Redesigning a nanobody against PatD

The starting design is a nanobody that lies against helices of the heterocyst frequency control protein PatD from Oscillatoriales, mainly through CDR2 and CDR3. Every structure and binding effect here is computed, not measured.

Target sequence: MQTMLPRSHTEQYEDFLKSIRNLQKILSQPQPDLVSLKAGFQQSQWVYGQQITTLTSENLDVDVASRWQSVQTEILRAWRLLQTEIVFLQASRSSSTSVARLAAAQERLQKLIDYCELMLSS

Starting nanobody: EVQLVESGGGVVQPGGSLRLSCVASRIDFSSHSMAWYRQTPGNQRDWLATILSDGNTFYADSVKGRFTVSRDNAKNTVYLQMNSLRPEDTALYYCRDMDTTYWGQGTLVTVSS

The predicted pose of the binder on its target:
């Protein structure tokens, strides 16, 4: 953490990161179980909506708030792109379409993980 | 397709300095966030530093205070200034565009007396 976020923020990103790393394990299987994927994504979506989108800069020092907002903007964008790819993956019907969608979802998820790790960097 | 070319590696003594460069092509560089990693044989790549497109920088604890990442958007180049080098910094150093899956070939840094 280059500038110190309060524990109230870092705890939310830790919870979110745990959930999306679990989602990453599901996506890493040769043929991911779509029931597990749906459940894992719903869990991450819950954490995102309850714990990440509700965070604000209200109680952050000015320099911390600026840096937090920069990374938060990237996290929100990466989440929306992941959400789109998960929908496409769940809707795919051919083996070639499923492979392409899985690769895209994996890439979007890795970017989201990377930005969450920036937020928590130690 | 995206090309990332690292350079500036070499042999230095402990306590020495090196400046690594990574030139990116075929991307809109000014809109991309860039990162540096390193790898020793038999191990996964370790994240070192990231510079966002807006210029904000982030560092791993192992290099904070010793390494500085910067960018020159006019030259499509990201830099890693490495000071107070230690033998454990010996590794193959890679840059990465945060928006793609491409890695460069790496540039070797050896820190030994």
């Amino acid at each position: 953490m280059q500038t110190m976020l309060p524990r109230s923020h870092t705890e939310q990103y830790e919870d979110f990161l745990k959930s999306i790393r679990n989602l990453q394990k599901i996506l890493s299987q040769p043929q991911p179980d779509l029931v597990s994927l749906k459940a894992g994504f719903q869990q991450s979506q819950w954490v995102y909506g309850q714990q990440i989108t509700t965070l604000t800069s209200e109680n952050l020092d000015v320099d911390v708030a600026s840096r937090w907002q920069s990374v938060q903007t990237e996290i929100l964008r990466a989440w929306r792109l992941l959400q789109t790819e998960i929908v496409f993956l769940q809707a795919s019907r051919s083996s070639s379409t499923s492979v392409a969608r899985l690769a895209a979802a994996q890439e979007r998820l890795q970017k989201l993980i990377d930005y969450c790790e920036l937020m928590l960097s130690s | 397709e995206v090309q990332l070319v690292e350079s500036g590696g070499g042999v230095v003594q402990p306590g020495g300095s090196l400046r690594l460069s990574c030139v990116a092509s075929r991307i809109d560089f000014s809109s991309h966030s860039m990162a540096w990693y390193r790898q020793t044989p038999g191990n996964q790549r370790d994240w070192l530093a990231t510079i966002l497109s807006d210029g904000n920088t982030f560092y791993a604890d192992s290099v904070k205070g010793r390494f500085t990442v910067s960018r020159d958007n006019a030259k499509n180049t990201v830099y890693l200034q490495m000071n107070s080098l230690r033998p454990e910094d010996t590794a193959l150093y890679y840059c990465r565009d945060m928006d793609t899956t491409y890695w460069g070939q790496g540039t070797l840094v050896t820190v030994s007396s």

Numbering runs sequentially along each chain, without an antibody scheme. The binder's framework Trp47 and CDR2 residues Thr50 and Phe58 gather around target Leu118, while Asp54 and Asn56 hydrogen-bond to target Ser70. In CDR3, Arg96 and Asp99 form salt bridges with target Asp114 and Lys111. Each step swaps binder residues in the parent, the best design so far.

Step 1 combines p.Thr50Ile and p.Thr57Asn in CDR2 with p.Met98Trp in CDR3, and the variant is predicted to associate about as readily as the parent. Ile50 still rests on target Leu118, and Asn57 keeps the backbone hydrogen bond to target Arg67. Trp98 covers target Asp114 as well as Tyr115, but with no net benefit, so the parent stays.

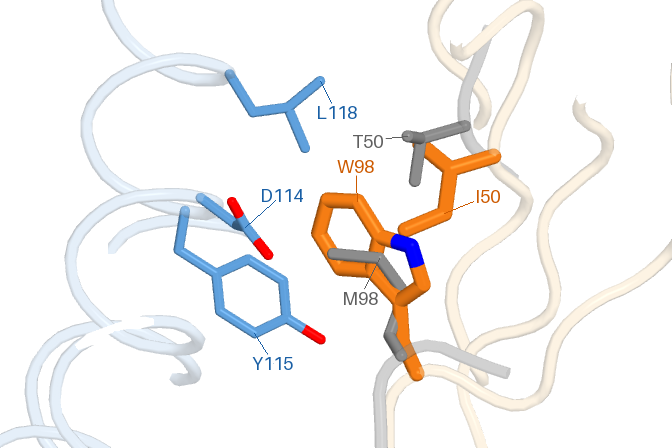
The p.Met98Trp and p.Thr50Ile swaps by target Asp114, Tyr115 and Leu118, with old side chains gray, new ones orange and target residues blue. The close-ups each come from a single predicted structure, whose polar contacts are dashed; a bond that most other predictions lack is treated as absent in the text.

Step 2 brings p.Leu52Met in CDR2 and p.Thr100Glu in CDR3, and this binder outperforms the parent in the prediction. Leu52 lies against target Ser70, whereas the longer, flexible methionine also reaches Val71 and Tyr115. Position 100 goes from grazing target Glu107 to placing a like charge beside it. That makes packing the likelier explanation, though neither swap is tested alone. Both carry forward.

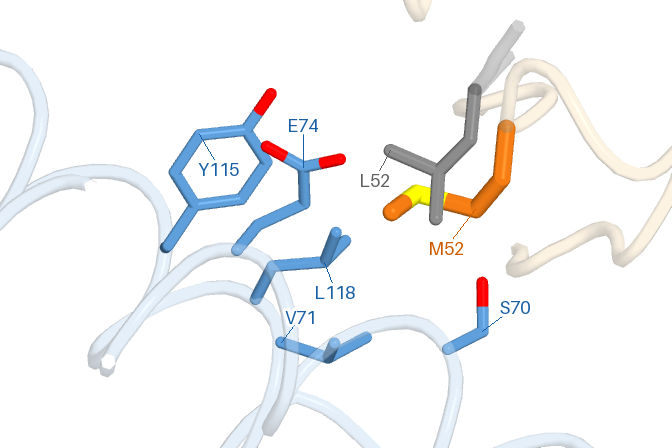
The p.Leu52Met swap among target Ser70, Val71, Glu74, Tyr115 and Leu118.

Step 3 pairs p.Asp54Arg with p.Arg96Lys, giving what is probably a far weaker binder, and is dropped. In the parent, Asp54 hydrogen-bonds to target Ser70 and Arg96 pairs with target Asp114. The variant has no reliable placement, so either the charge reversal or lysine's shorter reach could be responsible.

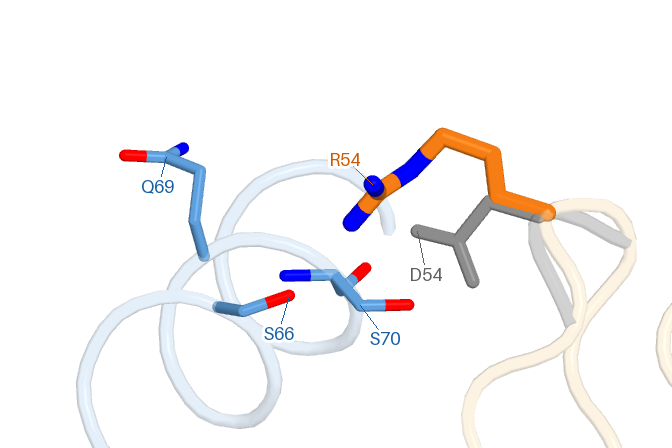
The p.Asp54Arg swap, overlaid on the parent's pose, near target Ser66, Gln69 and Ser70.

Step 4 is p.Tyr59Asp in CDR2, and predicted engagement stays about the same. Neither side chain holds a steady contact with the target, which plausibly explains the tolerance. The parent is kept.

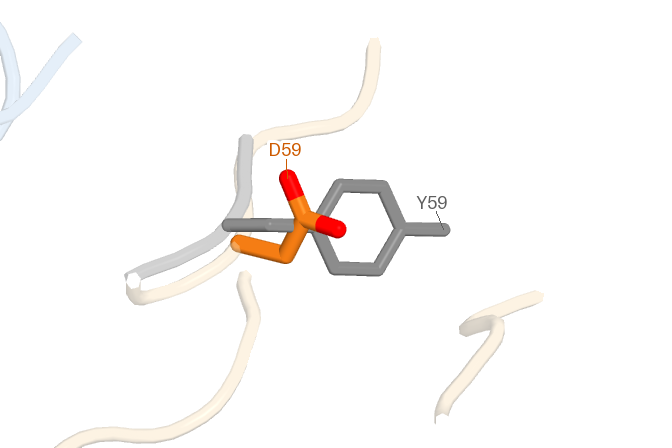
The p.Tyr59Asp swap, with no target residue close enough to draw.

Step 5 introduces p.Asp54Thr and p.Arg96Asp, and the nanobody is expected to bind far less strongly. No dependable pose emerges. Threonine may not reproduce the bond to target Ser70, and Asp96 would face target Asp114 with a like charge in place of a salt bridge. Both are discarded.

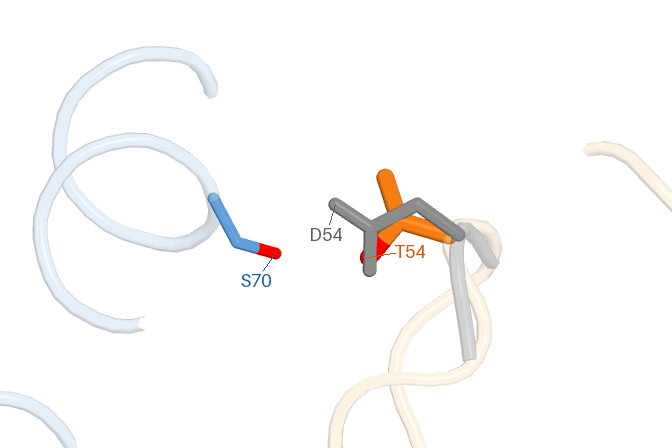
The p.Asp54Thr swap, overlaid on the parent's pose, beside target Ser70.

Step 6 tries p.Ser33Glu in CDR1 with p.Phe58Leu, and modelled binding is much looser, without a settled pose. Ser33 only brushes target Tyr115, while Phe58 lies across target Arg67, Val71 and Leu118. The pair adds a charge and removes a ring, and this step cannot separate those effects. The parent stands.

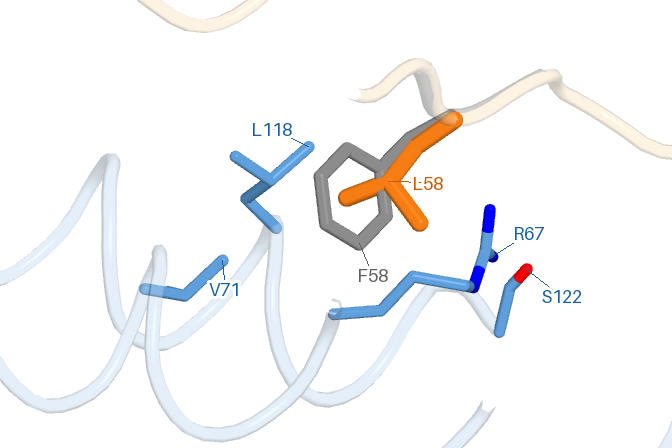
The p.Phe58Leu swap, overlaid on the parent's pose, near target Arg67, Val71, Leu118 and Ser122.

Step 7 is p.Asn56Asp alone, predicted to associate far less readily and not kept. The parent's Asn56 hydrogen-bonds to target Ser66 and sits against Arg67 and Ser70, but the variant cannot be placed with confidence. Since the shapes are similar, the cost probably lies in partly burying a negative charge, even with an arginine nearby.

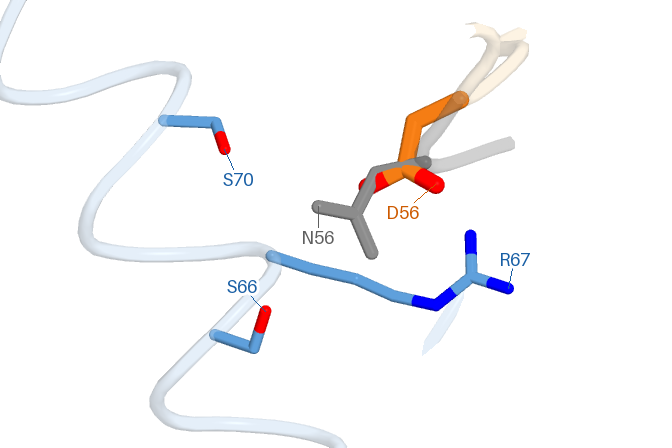
The p.Asn56Asp swap by target Ser66, Arg67 and Ser70.

Step 8 combines p.Thr50Ser, p.Asp54Leu and p.Asn56Asp, and falls far below the parent in the prediction, again with no trustworthy pose. Serine lacks the methyl group Thr50 can offer target Leu118, and leucine's side chain cannot hydrogen-bond to target Ser70. Asp56 is damaging by itself, so we learn little about the other swaps. None is retained.

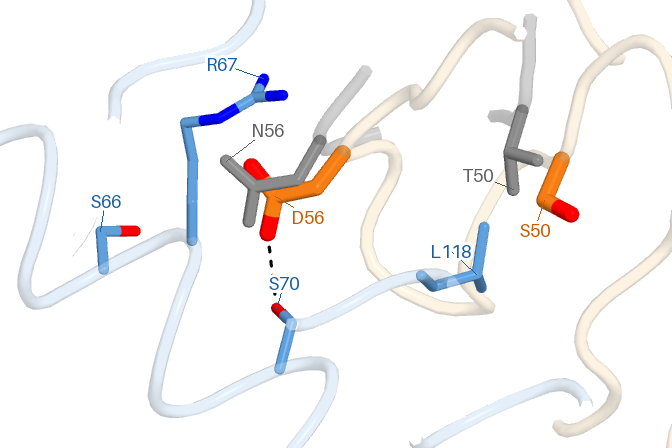
The p.Asn56Asp and p.Thr50Ser swaps by target Ser66, Arg67, Ser70 and Leu118.

Step 9, p.Tyr59Trp, probably gives an equally good binder. The larger ring reaches target Met1, where tyrosine has no lasting contact, but touching this chain end seems to be worth little. Tyr59 stays.

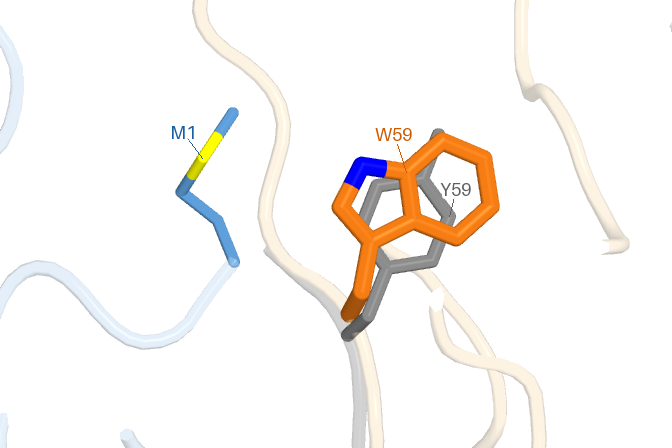
The p.Tyr59Trp swap beside target Met1.

Step 10 is p.Asp99Gly, and predicted engagement strengthens. In this parent, Asp99 hydrogen-bonds to target Tyr115 and, through its backbone, to Lys111, but sits near the like charge of target Glu74. Glycine instead makes a backbone hydrogen bond to target Asp114, and binder Ser33 now bonds to Tyr115. Relieving repulsion and freeing the loop likely outweigh the lost contacts. This becomes the parent.

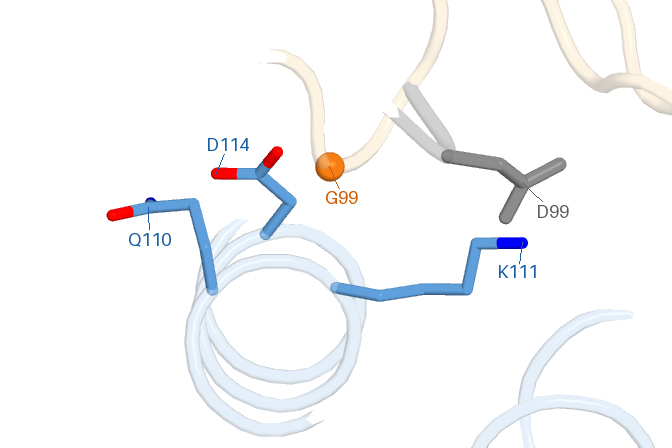
The p.Asp99Gly swap, with the old binder overlaid on the new pose, near target Gln110, Lys111 and Asp114.

Step 11 takes p.Phe58Leu alone, and it is expected to bind about as strongly. Leucine gives up the ring's contacts with target Met1 and Arg67 but keeps Val71 and Leu118, apparently the part that matters. This casts suspicion on Glu33 in step 6, although the parent has changed since. Phe58 stays.

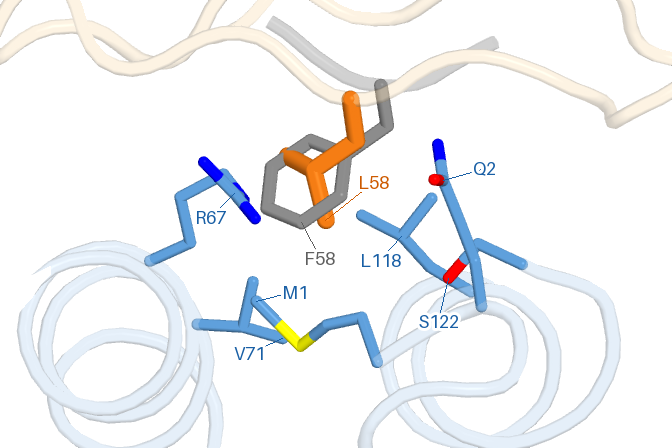
The p.Phe58Leu swap among target Met1, Gln2, Arg67, Val71, Leu118 and Ser122.

Step 12 is p.Phe58Glu, and modelled binding is far looser, with no convincing pose. A carboxylate would sit against target Val71 and Leu118, a nonpolar patch that presumably cannot repay its loss of water. The swap is dropped.

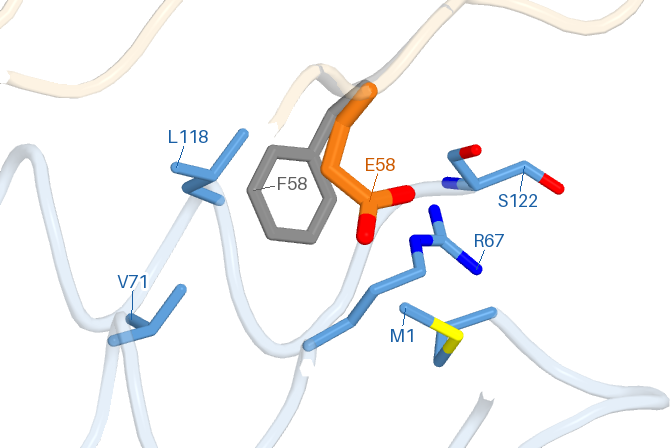
The p.Phe58Glu swap, overlaid on the parent's pose, near target Met1, Arg67, Val71, Leu118 and Ser122.

Step 13 joins p.Ser33Thr with p.Phe58Gly, and predicted association drops sharply. Glycine would leave that same patch uncovered, and branching at position 33 might disturb the hydrogen bond to target Tyr115. With the pose uncertain and the swaps made together, neither can be singled out. The parent remains.

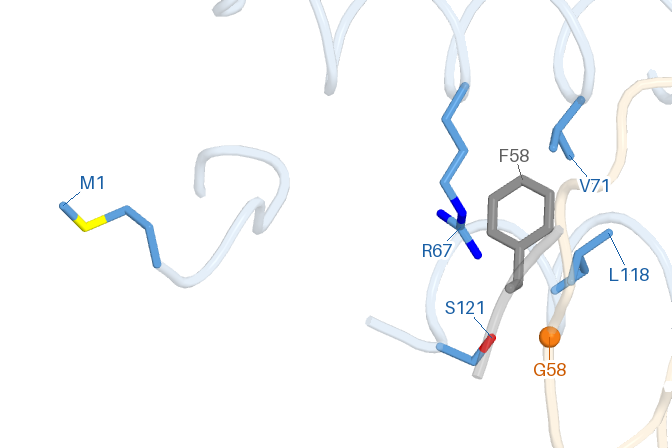
The p.Phe58Gly swap near target Met1, Arg67, Val71, Leu118 and Ser121.

Step 14, p.Gly99Tyr, greatly underperforms the parent in the prediction. The nanobody shifts, and glycine's backbone bond to target Asp114 gives way to one with Arg108, plus packing against Arg77 and Leu81. Binder Ser33 loses target Tyr115, and Arg96 ends up near the like charge of target Lys111. The ring seems too bulky for the parent's arrangement, so Gly99 stays.

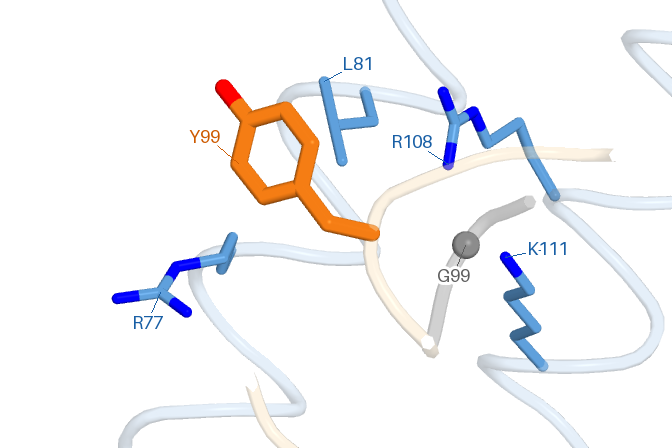
The p.Gly99Tyr swap, with the old binder overlaid on the new pose, near target Arg77, Leu81, Arg108 and Lys111.

Step 15 combines p.Ser33Asn, p.Asn56Phe and p.Met98Phe, probably making the stronger binder. Asn33 keeps the hydrogen bond to target Tyr115 and adds one to Glu74. Phe56 lies against target Ser66, Arg67 and Ser70, which Asn56 only skims in this parent. Phe98 extends methionine's packing on target Asp114 and Tyr115 to Leu118. Binder Glu100 also gains a salt bridge to target Lys111, while Gly99 loses its backbone bond. All three swaps carry forward and share the credit.

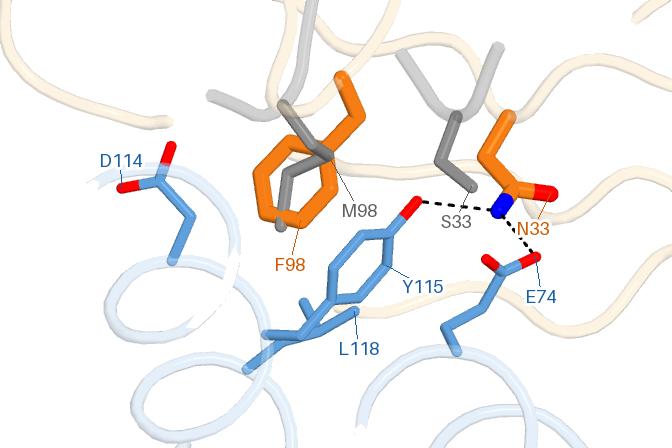
The p.Met98Phe and p.Ser33Asn swaps by target Glu74, Asp114, Tyr115 and Leu118.

Step 16 brings p.Asp54Glu, p.Phe58Trp and p.Glu100Tyr, and predicted engagement wanes. Glu54 and Trp58 keep their predecessors' partners, but Tyr100 trades the salt bridge to target Lys111 for a hydrogen bond, and binder Thr101 leaves target Glu107. The lost charge pair is a plausible cause, though not an isolated one. The parent is kept.

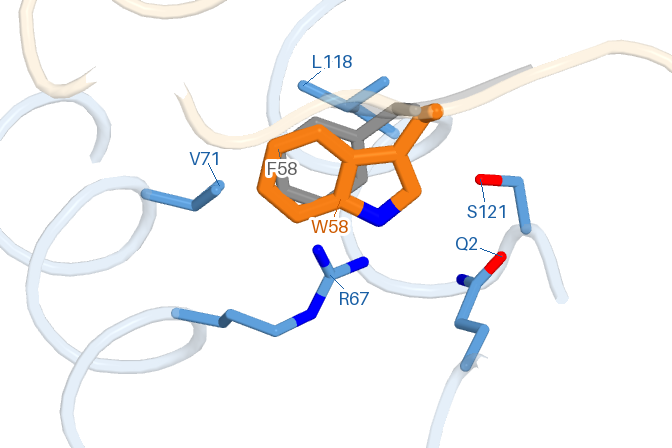
The p.Phe58Trp swap among target Gln2, Arg67, Val71, Leu118 and Ser121.

The best design overall comes from step 15 and carries p.Ser33Asn, p.Leu52Met, p.Asn56Phe, p.Met98Phe, p.Asp99Gly and p.Thr100Glu. It is predicted to bind far better than the start, with a confidently modelled interface.

Final nanobody: EVQLVESGGGVVQPGGSLRLSCVASRIDFSSHNMAWYRQTPGNQRDWLATIMSDGFTFYADSVKGRFTVSRDNAKNTVYLQMNSLRPEDTALYYCRDFGETYWGQGTLVTVSS

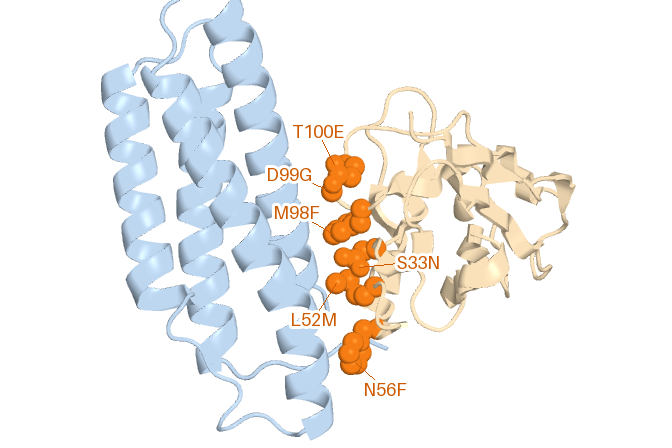
The final complex, with the target pale blue, the binder pale orange and side chains that differ from the start as orange spheres.

The predictions favor nonpolar cover over target Val71, Tyr115 and Leu118, supplied by binder Trp47, Thr50, Met52, Phe98 and either phenylalanine or leucine at 58. They also favor an uncharged residue at 56, here phenylalanine, and glycine at 99. Around that core, the preferred design sets Asn33 against target Glu74 and Tyr115, Asp54 against Ser70, Arg96 against Asp114 and Glu100 against Lys111, though none of these is tested alone. Position 59 looks tolerant. The predictions argue against aspartate at 56, glutamate at 58, a bulky ring at 99, and replacing Asp54 and Arg96 together.